How can a small helical protein grip a surface where aromatic rings lie among charged and polar groups? It has to cover nonpolar patches without stripping water from polar atoms that then find no partner. The target here is a DUF7662 domain-containing protein from Bradyrhizobium, possibly just one domain of it, and the binder is a 64-residue minibinder.

Target sequence: MYVPLQQRLSTERGSVVRLTFAEIEQTLGRKLPASAHKFSAWWGNEASMKVGHTQAKAWMNAGFRAHASIKDRVVEFRRLD

Starting binder: SYSVEELIRLAFSIMDGRDETESPDELIDIIFEFLDENSNLSKEDERELVRIIERLMKYIRENN

In silico complex, binder last:
């Protein structure tokens, strides 16, 4: 469950929130899965979120889209207009 | 448990409207979990599964 990330992003006031993978793991209290570290697709922003792809629900329900860099190990969360 | 081939076939079955037992969102999660559990896949199989995920995401976008 990625609720702690959703909660953190929901309290942000800026239009851009930049978090490293390590900062995201600290927020979650657990490590991200191997797929999150390896594939930018894991950070995809698909809107049809009934059951699956629960990580995207965390940032999209908080009003953000994720833009990940696997190379730099960072995610830039940009607020939806 | 699924094989690479089964995951690919299931994905196309869902996108063709022939399978209603799994949603494309759920299959995306299953494929990521499979990738996490199977670190020794060939690069070709890994790339193919990532492409299937991307197709499923496009399908969701186009059918919402």

Every structure and binding outcome here comes from computation, not experiment. Each trial edits the reference, meaning the best design so far, and is compared with it.

## Trial 1: D29R and L35H

What do D29R and L35H do in binder helix 2? Asp29 touches target Gly52 and hydrogen-bonds to the target's His53 backbone, while binder Leu35 rests on target Phe39.

Predicted affinity is about unchanged, so the reference stays. The binder shifts, with His35 meeting target Ala34, Lys38 and Phe39, and its Arg29 only grazing target Val51 and His53. Gains and losses may cancel.

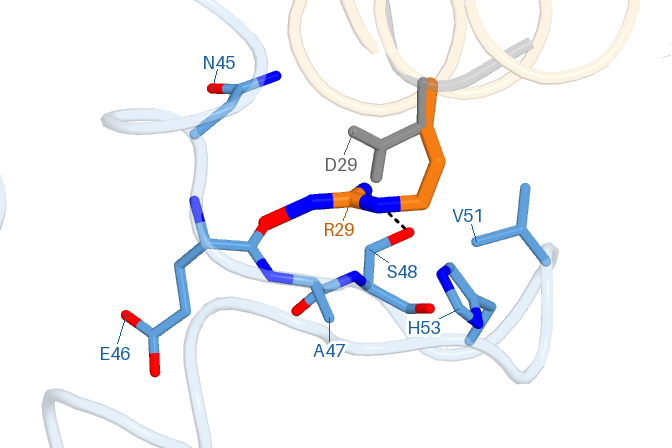
D29R near target Val51 and His53, with the old binder laid onto the new pose (old side chain gray, new orange, target blue). Dashes in these pictures mark polar contacts in a single prediction; the text counts only contacts that most of the models share.

## Trial 2: D25Q and M57D

How does the binder respond to D25Q and M57D? Its Asp25, in helix 2, touches target Gly52, and its Met57, in helix 3, lies against target Gly44 and Glu46.

The pair is expected to reduce affinity and is dropped. No reliable binding pose emerges. An aspartate might repel target Glu46, though neither edit is tested alone.

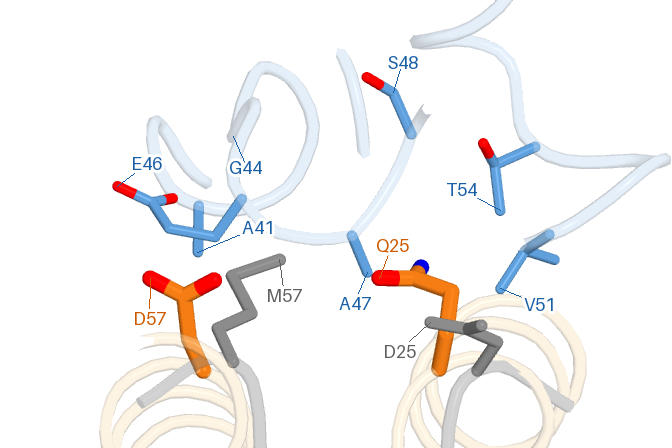
D25Q and M57D, with target Gly44, Glu46 and Val51.

## Trial 3: D29R and V50I

What if D29R comes with V50I? Binder Asp29 contacts target Gly52 and His53, and Val50, in binder helix 3, touches target Phe39.

This combination is expected to enhance affinity and becomes the reference. Binder Ile50 reaches target Ala41 as well as Phe39, while binder Arg29 finds no lasting partner and binder Arg61 loses its salt bridge to target Glu46. Added nonpolar contact may outweigh the losses, but the credit cannot be divided.

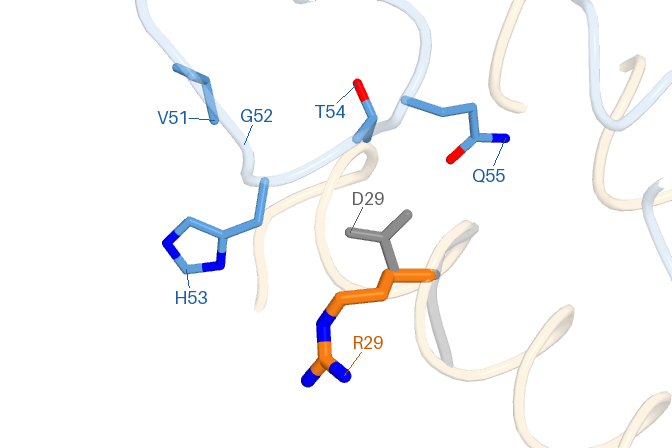
D29R beside target Val51, Gly52 and His53.

## Trial 4: F32Y and R61V

What follows from F32Y and R61V? Phe32, in binder helix 2, sits against target Ala41 and Trp42, while Arg61, in binder helix 3, brushes target Ala47.

The edits are expected to reduce affinity sharply and are discarded. The binder can no longer be placed with confidence. Burying tyrosine's hydroxyl could be costly, as could valine's low helix propensity.

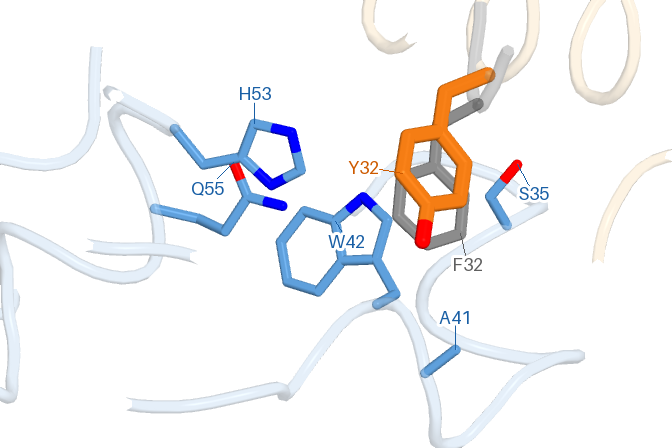
F32Y with target Ser35, Ala41 and Trp42.

## Trial 5: L35H

What does L35H do alone? Binder Leu35 still leans on target Phe39.

It is expected to reduce affinity, so leucine stays. In a shifted pose, His35 touches target Ala34, Lys38 and Phe39. Having more neighbors need not help: the polar imidazole is probably a poorer partner than leucine for the target's phenyl ring.

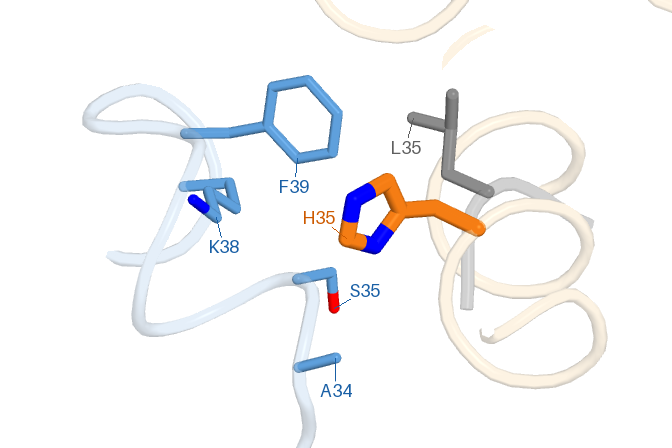
L35H among target Ala34, Ser35, Lys38 and Phe39.

## Trial 6: I53M

How does I53M fare? Ile53, in binder helix 3, makes only glancing contact with target Ala41.

Methionine is expected to reduce affinity greatly and is not kept. There is no dependable pose to inspect, but the longer, more flexible side chain may fit poorly between the helix and the target.

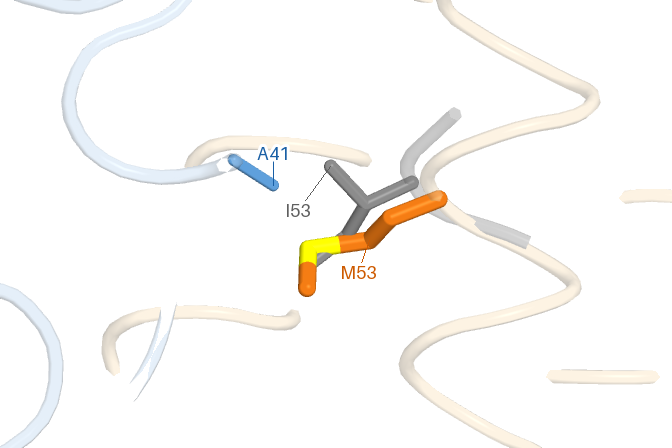
I53M next to target Ala41.

## Trial 7: D25S and L35F

What happens with D25S and L35F in binder helix 2? Asp25 now touches target Val51, and binder Leu35 touches target Phe39.

Together they are expected to enhance affinity, and both carry forward. The pose moves, with binder Ser25 making no steady contact and Phe35 spreading across target Ala34, Ser35, Lys38 and Phe39. Binder Phe32 also reaches target Phe39. A cluster of aromatic rings plausibly explains the gain, although D25S may contribute.

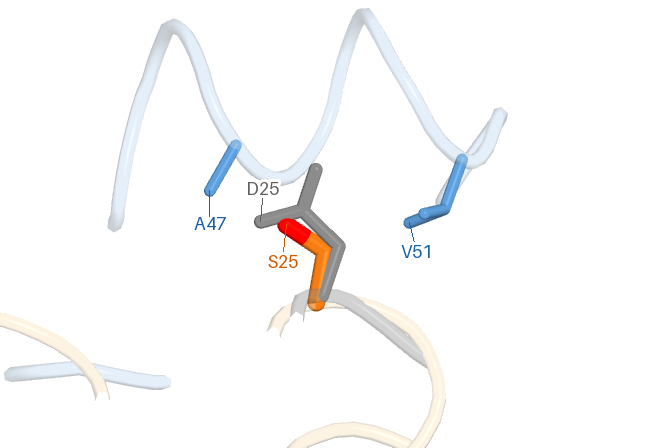
D25S near target Ala47 and Val51, with the old binder laid onto the new pose.

## Trial 8: F35H and S39P

Where do F35H and S39P lead? Binder Phe35 covers target Ala34, Ser35, Lys38 and Phe39, whereas Ser39, in a binder loop, has no steady target contact.

They are expected to reduce affinity, and the reference stands. His35 keeps those neighbors except target Ser35, and the proline gains none. A smaller, more polar ring may be responsible, but the loop edit clouds the comparison.

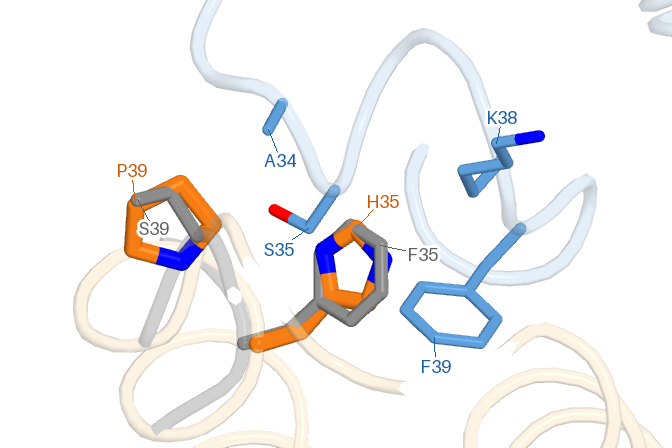
F35H and S39P, with target Ala34, Ser35, Lys38 and Phe39.

## Trial 9: F32N and I50Y

What is the effect of F32N with I50Y? Binder Phe32 contacts target Ser35, Phe39, Ala41 and Trp42, and binder Ile50 meets target Phe39.

The pair is expected to reduce affinity steeply and is set aside. No convincing complex is predicted. Asparagine removes a broad nonpolar face and tyrosine may crowd its neighbors, so either could be the cause.

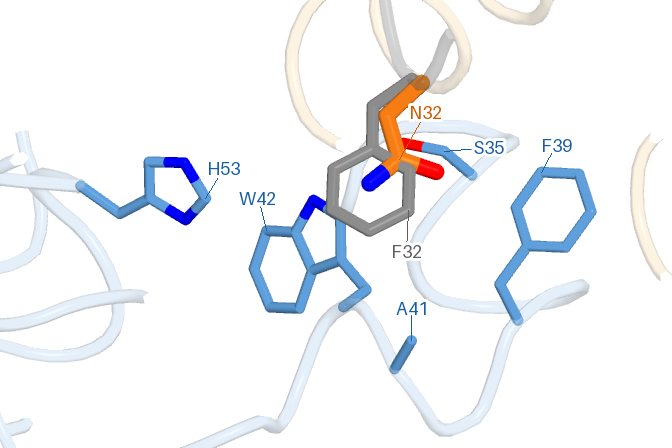
F32N near target Phe39, Ala41 and Trp42, with the variant laid onto the reference pose.

## Trial 10: F35H

What does F35H do without the loop edit? The binder's Phe35 again starts against target Ala34, Ser35, Lys38 and Phe39.

Alone, it is expected to reduce affinity sharply, so phenylalanine remains. Histidine retains all these contacts except target Ser35, suggesting, as in trial 5, that nonpolar character matters here. The contacts do not explain the milder loss alongside S39P.

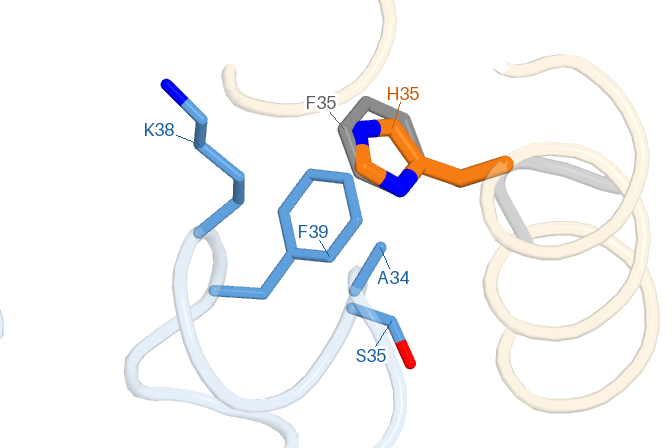
F35H facing target Ala34, Ser35, Lys38 and Phe39.

## Trial 11: I53V

What comes of I53V? In the current reference, binder Ile53 lies against target Phe39.

Valine is expected to enhance affinity and joins the reference. It touches the same target ring with one carbon fewer. Taken with the methionine result, this suggests a tight space suited to a compact side chain.

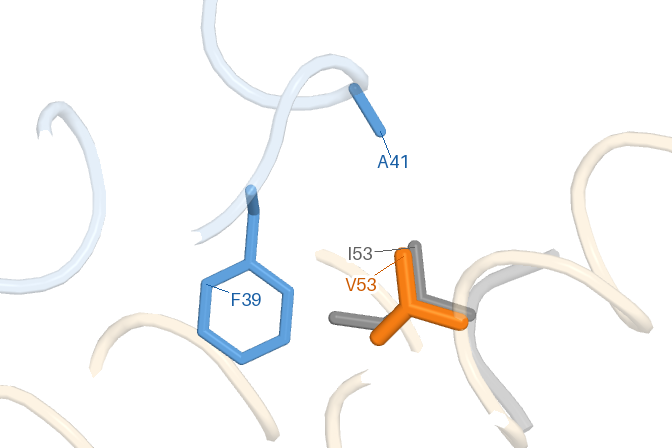
I53V with target Phe39 and Ala41.

## Trial 12: E54A

How does E54A affect the design? Glu54, in binder helix 3, has no persistent target contact.

The edit is expected to reduce affinity greatly and is rejected. Alanine has no target partner either, but the binder shifts: its Phe32 loses target Ser35, and its Phe35 loses target Ala34 and Ser35. The glutamate may support the pose indirectly, though the contacts do not show how.

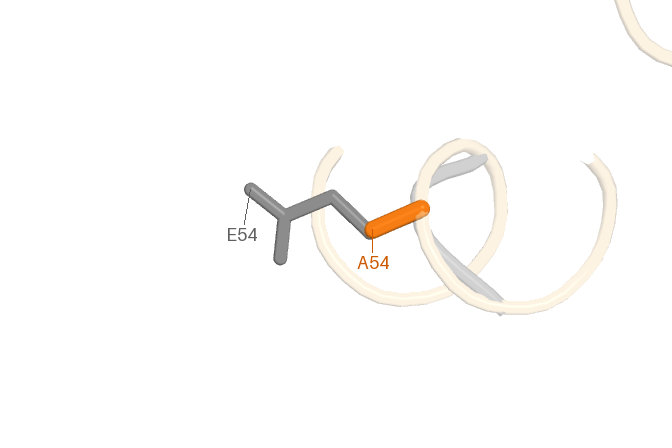
E54A, with the old binder laid onto the new pose and no target residue close enough to draw.

## Trial 13: E48L and I50K

What about E48L and I50K in binder helix 3? Glu48 makes no steady target contact, while Ile50 touches target Phe39.

These edits are expected to reduce affinity and are left behind. Binder Leu48 gains no contact, and Lys50 still meets target Phe39. A charge at this nonpolar patch may be unfavorable, as may an exposed leucine.

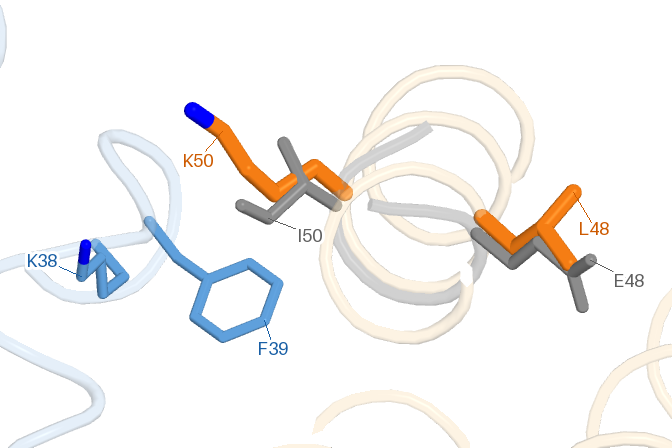
I50K and E48L, with target Lys38 and Phe39.

## Trial 14: M57H and I60V

What do M57H and I60V change farther along binder helix 3? Met57 now rests on target Ala41, and binder Ile60 just reaches target Glu46.

The pair is expected to enhance affinity, giving a new reference. His57 keeps target Ala41 and also touches and hydrogen-bonds to target Glu46, against which binder Val60 now settles. Offering the carboxylate a hydrogen-bond donor likely helps, though neither edit is isolated.

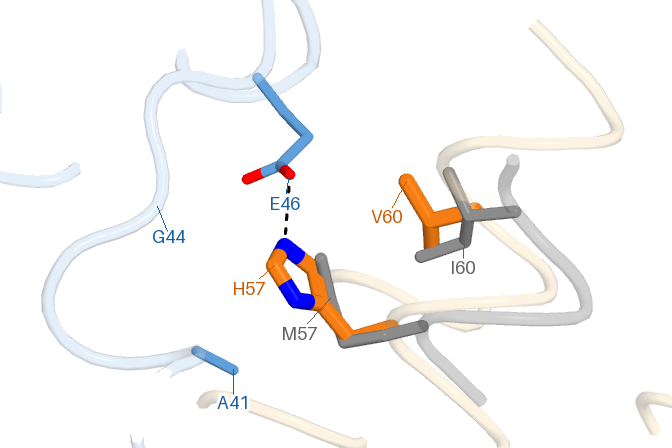
M57H and I60V beside target Ala41, Gly44 and Glu46.

## Trial 15: E46F and E54L

How do E46F and E54L play out? The binder's own Glu46, in helix 3, lies against target Lys38 and forms a salt bridge with it, while binder Glu54 has no regular target partner.

They are expected to reduce affinity severely, and neither is retained. The pose becomes uncertain. Losing the salt bridge is a plausible cause, but trial 12 shows that replacing Glu54 can be costly by itself.

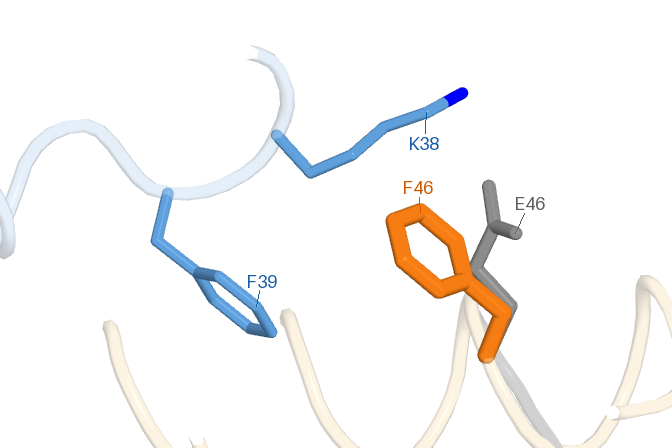
E46F near target Lys38 and Phe39, with the variant laid onto the reference pose.

## Trial 16: F35E and L49E

What results from F35E and L49E? Binder Phe35 spans target Ala34, Ser35, Lys38 and Phe39, and Leu49, in binder helix 3, also touches target Phe39.

The two glutamates are expected to reduce affinity drastically, so the reference holds. Modelling gives no trustworthy pose. Carboxylates probably lose too much hydration when pressed around a phenyl ring.

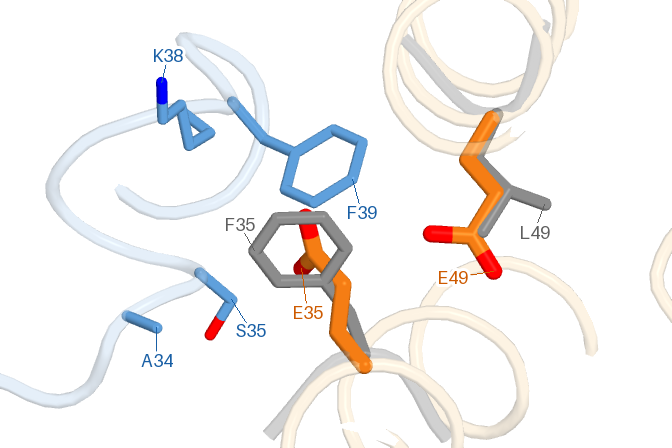
F35E and L49E near target Ala34, Ser35, Lys38 and Phe39, with the variant laid onto the reference pose.

## Trial 17: I28M and R29F

What do I28M and R29F bring to binder helix 2? Ile28 has no steady target contact, and Arg29 skims target Ser48.

Affinity is expected to stay about level, and the edits are not adopted. Binder Met28 grazes target Ala41, and binder Phe29 lies on target Gly52 and His53. These peripheral contacts may be too exposed to add much.

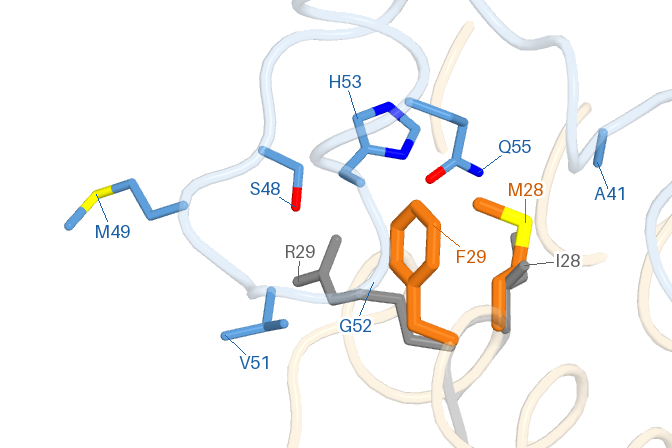
R29F and I28M, with target Ala41, Ser48, Gly52 and His53.

## Trial 18: E46D and V53F

How does binder helix 3 take E46D and V53F? Its Glu46 pairs with target Lys38, and its Val53 touches target Phe39.

The combination is expected to reduce affinity strongly and is dropped. No clear pose is found. Aspartate may be too short for the salt bridge, and phenylalanine too bulky where valine fits.

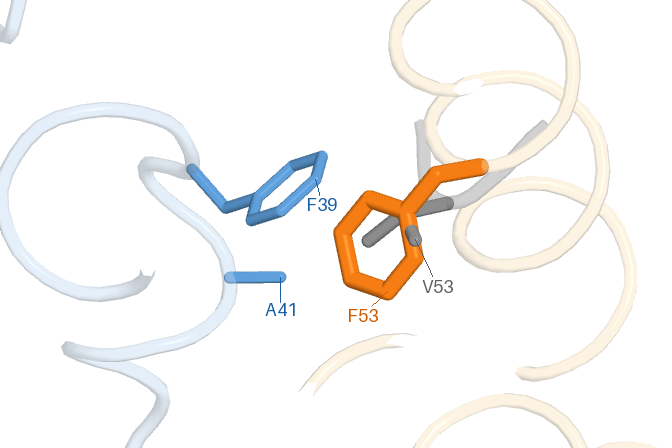
V53F beside target Phe39 and Ala41.

## The resulting design

The best design is the reference from trial 14, carrying D25S, D29R, L35F, V50I, I53V, M57H and I60V. Its interface is confidently modelled, and its predicted affinity is far better than that of the start.

Final binder: SYSVEELIRLAFSIMDGRDETESPSELIRIIFEFFDENSNLSKEDERELIRIVERLHKYVRENN

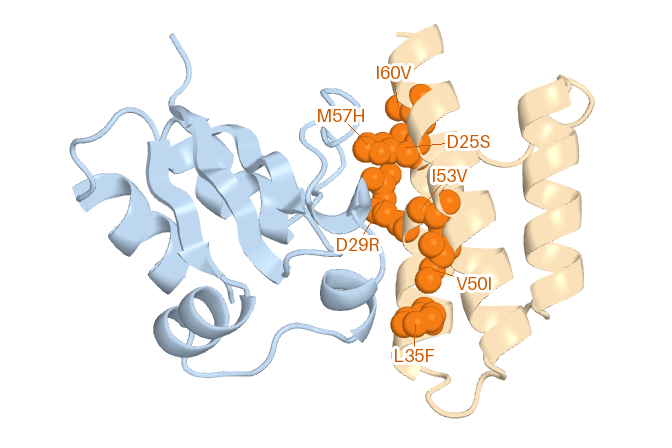
The final complex, with the target pale blue, the binder pale orange and side chains that differ from the start as orange spheres.

## What this target wants

The predictions favor a nonpolar enclosure around target Phe39. Binder helix 2 supplies phenylalanines at 32 and 35, with Phe32 also reaching target Ala41 and Trp42. Binder helix 3 adds aliphatic Leu49 and Ile50 and a compact Val53.

Polar partners flank this core in the model. Binder Asp36 hydrogen-bonds to target Ser35, binder Glu46 forms a salt bridge with target Lys38, and binder His57, with Val60 alongside, hydrogen-bonds to target Glu46. Binder Glu54 is worth keeping despite its lack of direct contact.

Single edits argue against histidine at binder position 35, methionine at 53 and alanine at 54. Less certainly, paired edits disfavor added polarity at 32, charges at 35, 49 or 50, large rings at 50 or 53, aspartate at 57 and replacement of the binder's Glu46.